Shaping a nanobody against a DUF721 domain-containing protein

A phenylalanine projects from a helix of the target, a DUF721 domain-containing protein from Flavobacteriales. The starting binder, a 118-residue nanobody, surrounds it with side chains from its framework and its three binding loops, CDR1, CDR2 and CDR3.

Target sequence: MYRKKYEKRTSNQQSLSELIDFIFKQAGKEELMLEVKAEIAWRKLMGTFLEQWTDKMEVKKGVIYLKINSPAMRNEIIYAKSKIIENINEELDKDYIYDLKIY

Starting nanobody: ELQLVESGGGLVQAGGSLTVSCAASGRSISNFTLGWSRQAPGKERELVAVINIFGINSYADTVKGRFTISRDNAKNTLYLQMNSLKPEDTAMYYCAAEEVNDWGVVYWGQGTQVTVSG

Structure prediction before any mutation:
Amino acid sequence: MYRKKYEKRTSNQQSLSELIDFIFKQAGKEELMLEVKAEIAWRKLMGTFLEQWTDKMEVKKGVIYLKINSPAMRNEIIYAKSKIIENINEELDKDYIYDLKIY
Amino acid sequence: ELQLVESGGGLVQAGGSLTVSCAASGRSISNFTLGWSRQAPGKERELVAVINIFGINSYADTVKGRFTISRDNAKNTLYLQMNSLKPEDTAMYYCAAEEVNDWGVVYWGQGTQVTVSG
Repeated sequence: MYRKKYEKRTSNQQSLSELIDFIFKQAGKEELMLEVKAEIAWRKLMGTFLEQWTDKMEVKKGVIYLKINSPAMRNEIIYAKSKIIENINEELDKDYIYDLKIY
Repeated sequence: ELQLVESGGGLVQAGGSLTVSCAASGRSISNFTLGWSRQAPGKERELVAVINIFGINSYADTVKGRFTISRDNAKNTLYLQMNSLKPEDTAMYYCAAEEVNDWGVVYWGQGTQVTVSG
């Protein structure tokens, strides 16, 4: 599988005002889209086989909330937390997820 | 296309140990969540061990503490180390792979028979 890095584009100065308006209008919708996309990324990267040990997963405001019914799996997720977040953000092409909390 | 071929099955005495292997070809397994399922005659297929791309693993209660799943991405191979085998472990063992980028698509091997006598 090939993964693309997030690329930062330089703005076109003639369109700068238009771009700012576009970004502002998109901000409220982008949060919801990012939450949904992050949920999809979680399911893809963790795999559907592990879902039977996951009671609940949701994404809110850049945080992944988990209820895991396996103590061993919970500990492994905590250990791999940074790598999981890195891979999800890579899938999103945006540094959106900043934390992962297990209940 | 990913192809999966299991090997290492056979006849073993109760209390014994056996390792089954799954050789993958056509594509690298590095971007797959991998698993072992088993099916005894007249029973439903049971997922017994899983390992994802992060090395996070889990086991069915019936095999926990006795079975160990591992992956070697460099050799493109998945393993299941089975210790303290019981007659109830007798089944056809299938390798399974779920692609990260193609969520919901699962590749299966043809299976290898494990028979535990005693």

Numbering is sequential along each chain and follows no antibody scheme. All structures and binding effects here are computed, and none has been checked by experiment. Each variant is compared with the current lead, initially the starting nanobody.

Could E98N give the binder a tighter hold? No, a far looser one is predicted. Glu98 in CDR3 lies against the target's Gly47, Thr48 and Phe49, hydrogen bonding to the backbone and side chain of Thr48. The shorter, neutral asparagine may not reach these partners, and it yields no reliable bound model.

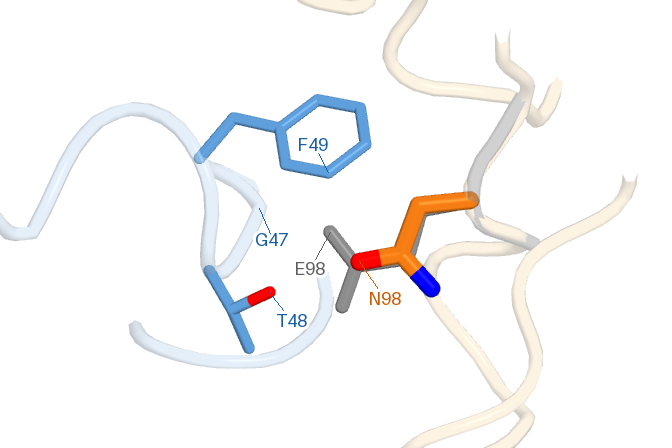
E98N beside the target's Gly47, Thr48 and Phe49, with the old side chain gray, the new one orange and target residues blue. Here and below, any dashes link polar atoms that lie close in one sampled model; the text counts only contacts that most of the models share.

Suppose someone swaps in S58A. Is that an upgrade? Yes, a predicted upgrade, and it becomes the current lead. Ser58 in CDR2 hydrogen bonds to the target's Trp53. Alanine gives up that bond but still rests on the ring and also meets the target's Met73, suggesting that a small nonpolar group suits these greasy neighbors.

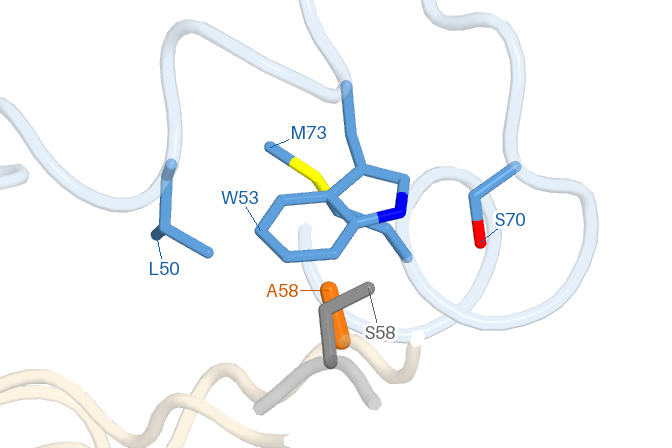
S58A among the target's Leu50, Trp53, Ser70 and Met73.

Imagine the current lead with only E98Q changed. How does its affinity compare? It is computed to be far lower. Glutamine matches glutamate's length, yet no dependable complex emerges, so the bonds to the target's Thr48 probably rely on the charged carboxylate.

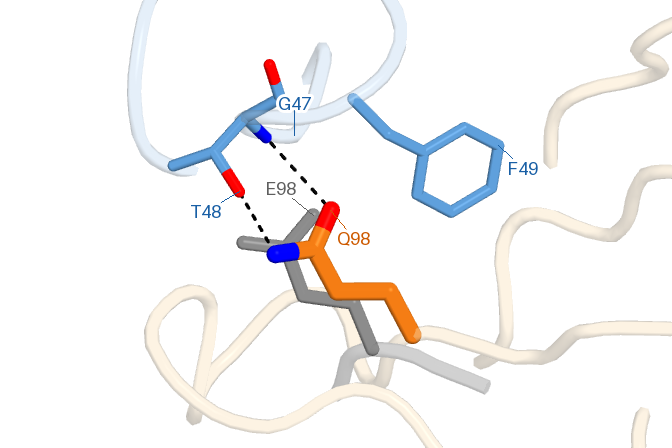
E98Q near the target's Gly47, Thr48 and Phe49.

Could E98T tighten the grip? No, the modeled grip is much looser. Threonine can hydrogen bond, but it lacks the reach and charge that glutamate offers the target's Thr48, and the binder's placement becomes uncertain.

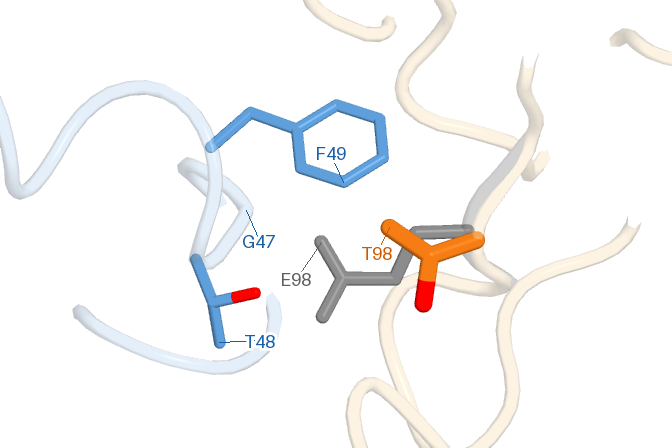
E98T with the target's Gly47, Thr48 and Phe49.

Suppose T33L goes in. Does binding improve? No, a large downgrade is predicted. Thr33 in CDR1 nestles against the target's Gly47 and Phe49. Glycine allows a close approach to the backbone, perhaps too close for the larger leucine, which gives no trustworthy docking.

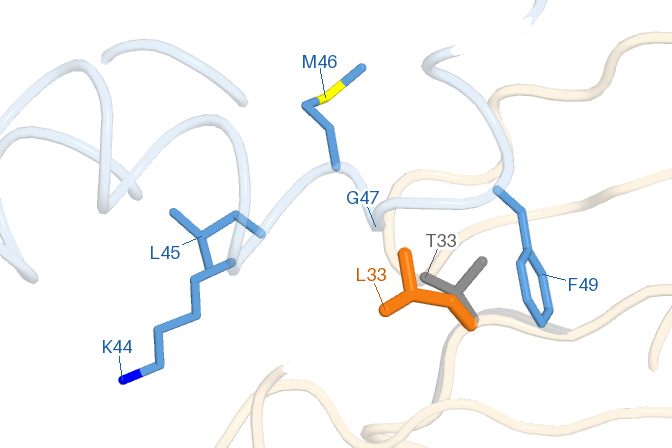
T33L beside the target's Met46, Gly47 and Phe49.

Picture a version differing only by Y59F. Where does its affinity fall? It is predicted to be comparable, and the current lead stays. Tyr59 in CDR2 bonds to the target's Trp53 through its own backbone. Phenylalanine does the same, so the hydroxyl appears dispensable.

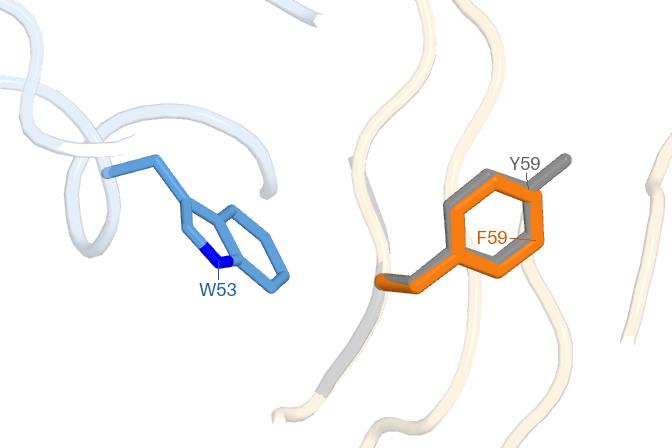
Y59F next to the target's Trp53.

Could I56L make the hold firmer? No, it is expected to be far weaker. Ile56 in CDR2 fits among the target's Met46, Glu76, Ile77 and Ile84. Leucine is equally large but branches farther from the backbone, and its lack of a credible bound arrangement suggests that shape matters here.

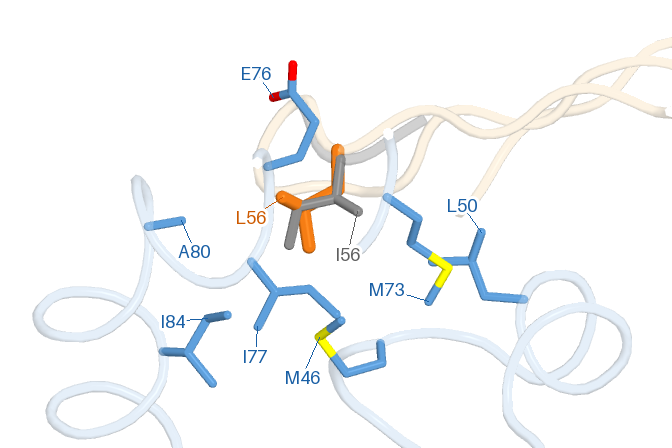
I56L among the target's Met46, Glu76, Ile77 and Ile84.

Would swapping in T33K be an upgrade? No, it is a steep computed downgrade, with no clear binding position. Lysine brings length and charge where threonine fits against the target's Gly47 and Phe49, and either could be hard to bury.

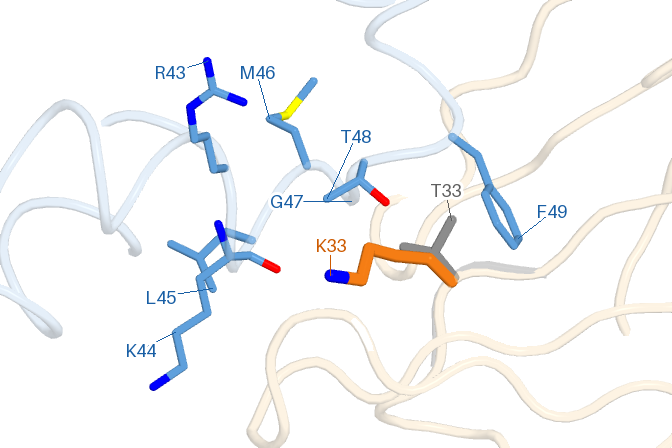
T33K along the target's Arg43 to Phe49 stretch.

Imagine N57T as the sole change. How does affinity compare? It is predicted to be far higher, making this the current lead. Asn57 in CDR2 has a backbone hydrogen bond to the target's Glu76 in the starting design, but after S58A it only grazes Glu76 and Met73. Threonine bonds to Glu76 through both backbone and hydroxyl, which probably explains the gain. Nearby, the binder's Ile56 trades contact with the target's Ile84 for Met73.

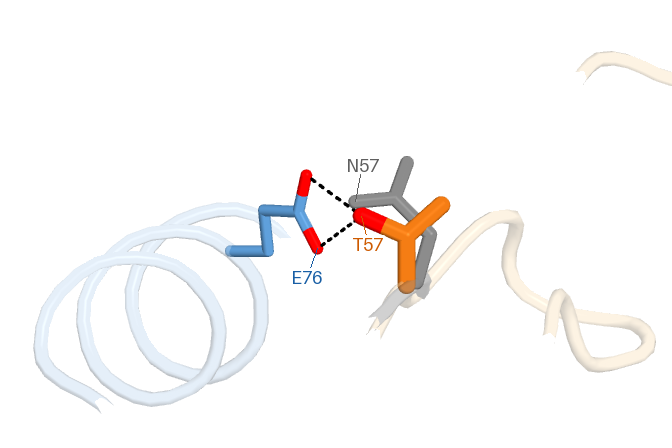
N57T beside the target's Glu76.

Could I56T strengthen the hold? No, the predicted hold is far looser, and the complex cannot be modeled with assurance. Ile56 now sits among the target's Met46, Leu50, Met73, Glu76 and Ile77. Threonine keeps the early branch but is smaller and polar, likely a poor match for this mostly oily pocket.

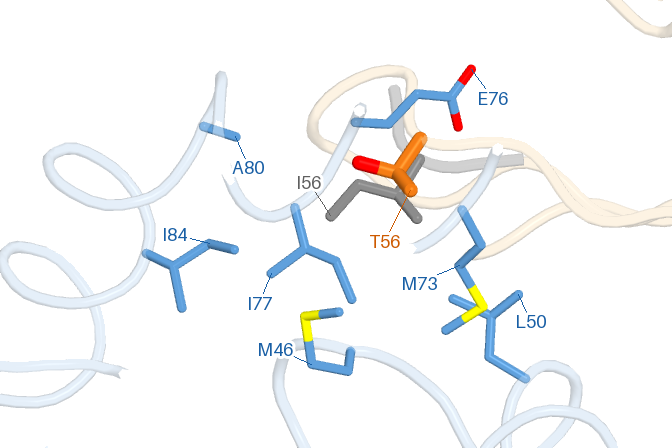
I56T among the target's Met46, Leu50, Met73, Glu76 and Ile77.

Suppose E98L is introduced. Is that a step up? No, modeled binding drops sharply. Leucine's side chain cannot accept hydrogen bonds from the target's Thr48, a plausible reason why no convincing complex appears.

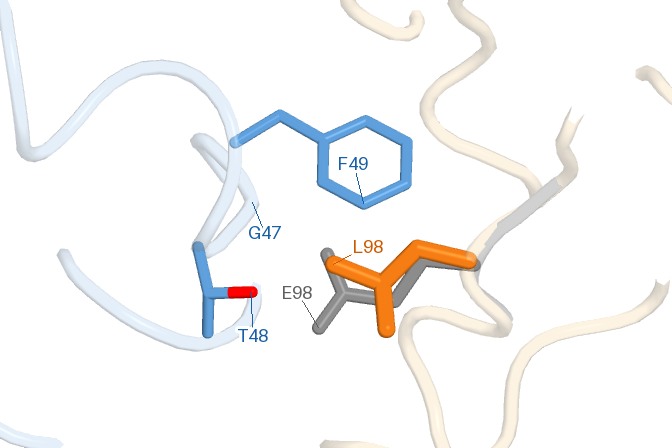
E98L near the target's Gly47, Thr48 and Phe49.

Consider the current lead with T33M. What happens to affinity? It is computed to fall a long way. Methionine keeps threonine's contacts with the target's Gly47 and Phe49 and adds Leu50, but the binder's Asn52 loses its hydrogen bond to the target's Met46 backbone. The extra bulk may disturb more than it contributes.

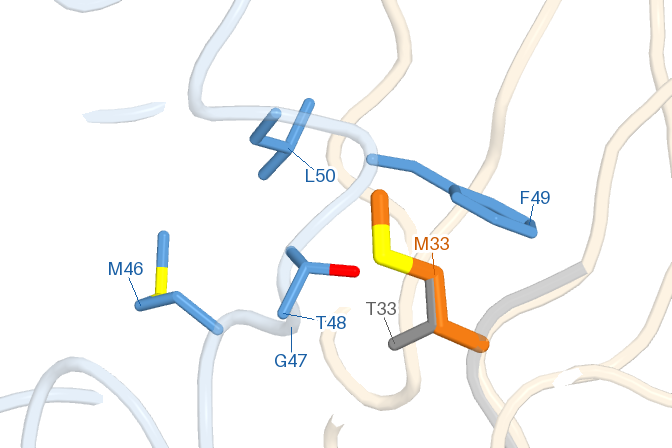
T33M beside the target's Met46, Gly47, Phe49 and Leu50.

Could I56L give a tighter hold with Thr57 now beside it? No, the prediction is again far looser. No reliable placement emerges, reinforcing the inference that the pocket around the target's Met46 and Ile77 prefers isoleucine's shape.

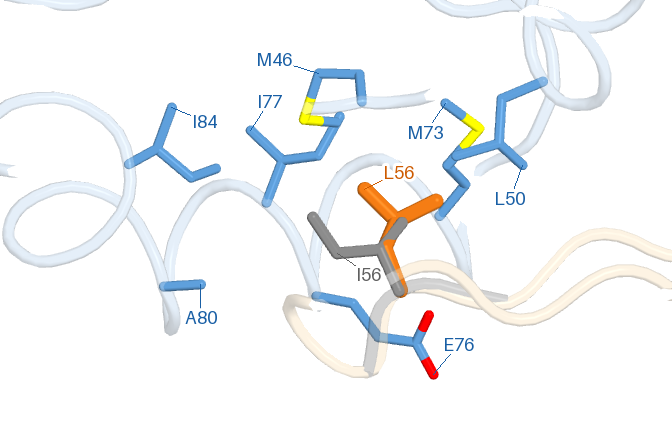
I56L with the target's Met46, Leu50, Met73, Glu76 and Ile77.

Suppose someone tries V106D. Is it an upgrade? No, more of a wash in predicted binding, and it is not kept. Val106 in CDR3 leans on the target's Phe49, which aspartate scarcely brushes, and the binder's Ile56 also slips off the target's Leu50. These losses may be offset by the binder's Glu98, which gains contact with the target's Gly47 and a bond to the Phe49 backbone.

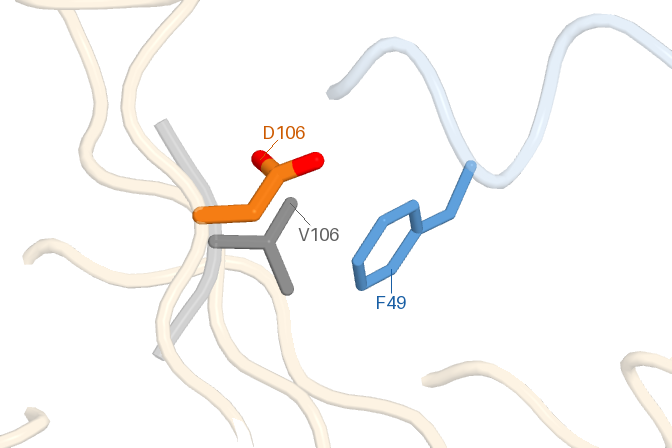
V106D next to the target's Phe49.

Imagine changing only T57I. How does affinity compare? It is expected to be lower. Isoleucine keeps the backbone bond to the target's Glu76 but loses the side-chain bond, supporting the idea that threonine's hydroxyl contributes.

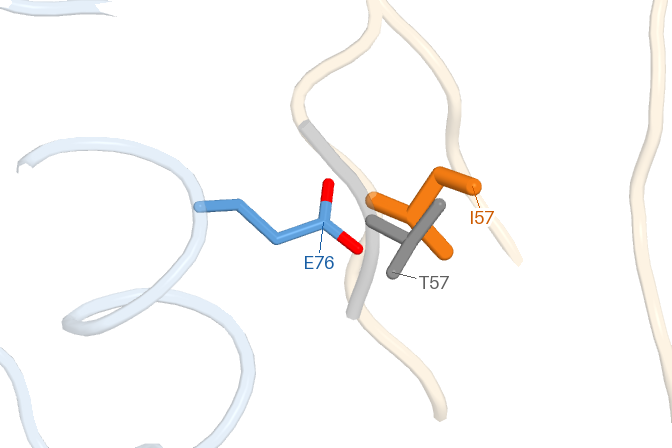
T57I beside the target's Glu76.

Could N52W secure a tighter grip? No, a much looser one is computed. Asn52 in CDR2 touches the target's Leu50 and bonds to the Met46 backbone. Tryptophan does both and also presses on the target's Met46 and Met73, but its neighbors rearrange. Despite new contacts elsewhere, the binder's Val50, Phe54 and Ile56 part from the target's Leu50, Ile84 and Met46, respectively. The large ring seems to crowd a loop that already fits.

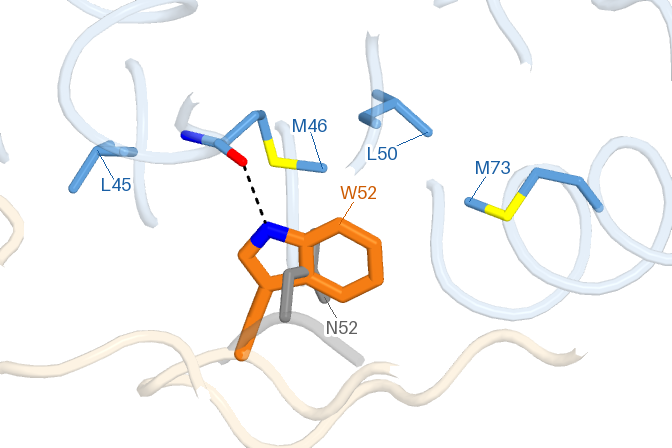
N52W among the target's Leu45, Met46, Leu50 and Met73.

Would putting in G35W improve binding? No, it is a large predicted downgrade. Gly35 in CDR1 hardly reaches the target's Phe49. Tryptophan does reach it, but the binder shifts, apparently to make room. Its Thr33, Leu47 and Ile56 lose touch with the target's Phe49, Trp53 and Met73, respectively.

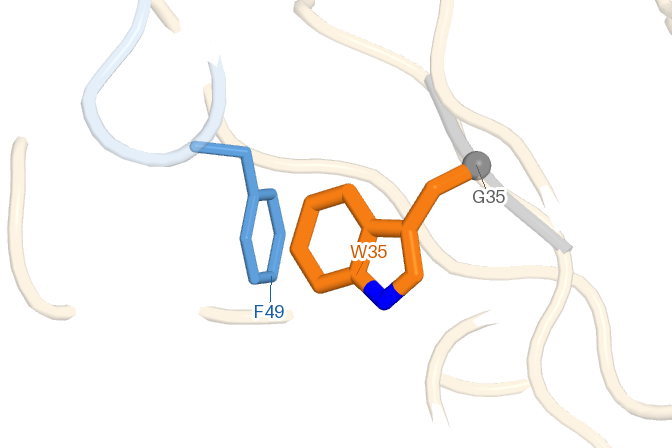
G35W near the target's Phe49.

Picture the current lead carrying E98R. How does affinity fare? It is modeled as far lower. Arginine only skims the target's Thr48, the hydrogen bonds vanish, and contacts elsewhere with the target's Arg43, Leu50 and Trp53 go too. A long, positive hydrogen-bond donor seems unable to stand in for a negative acceptor.

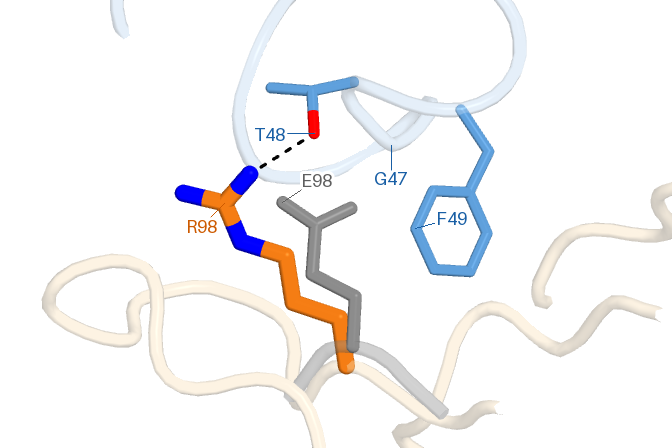
E98R with the target's Gly47, Thr48 and Phe49.

Could W103P give the binder a tighter hold? Yes, a tighter hold is predicted, and this becomes the current lead. Trp103 in CDR3 touches the target's Arg43, Lys44 and Thr48, whereas proline touches only Lys44. The contacts do not explain the gain, though proline may steady the loop by restricting its backbone.

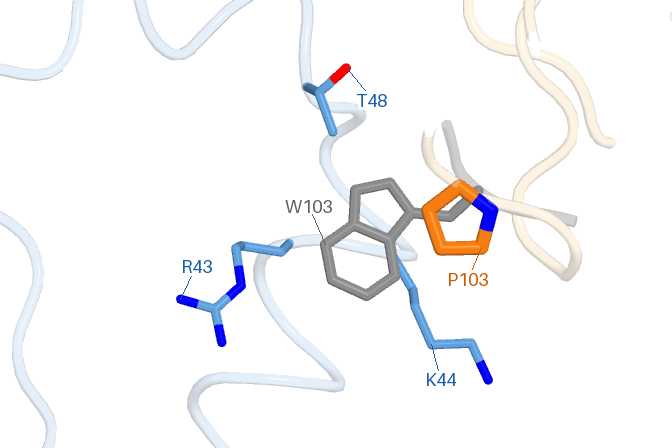
W103P beside the target's Arg43, Lys44 and Thr48.

The best design overall carries S58A+N57T+W103P. It is predicted to bind far better than the start, with a confidently modeled interface.

Final nanobody: ELQLVESGGGLVQAGGSLTVSCAASGRSISNFTLGWSRQAPGKERELVAVINIFGITAYADTVKGRFTISRDNAKNTLYLQMNSLKPEDTAMYYCAAEEVNDPGVVYWGQGTQVTVSG

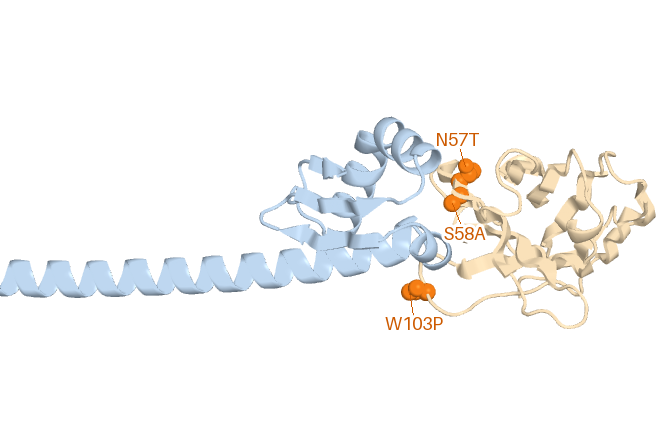
The whole final complex, with the target pale blue, the binder pale orange and side chains that differ from the start as orange spheres.

What, then, does this target want? The predictions favor a close nonpolar fit with well-placed hydrogen bonds. The binder's Thr33, Leu47, Val50, Ala96 and Val106 enclose the target's Phe49, while Leu47, Val50 and a small Ala58 meet the target's Trp53. The binder's Ile56 fills the pocket by the target's Met46 and Ile77. Its aromatic neighbor Phe54, never varied here, spans the target's Leu45, Met46, Lys83, Ile84 and Asn87.

For polar anchors, the predictions favor glutamate at binder position 98 for the target's Thr48, threonine at 57 for Glu76, and a compact asparagine at 52 for the Met46 backbone. They prefer proline to tryptophan at 103 and tolerate Y59F and V106D. They argue against bulk at binder positions 33, 35 and 52, altered branching or polarity at 56, and loss of the carboxylate at 98.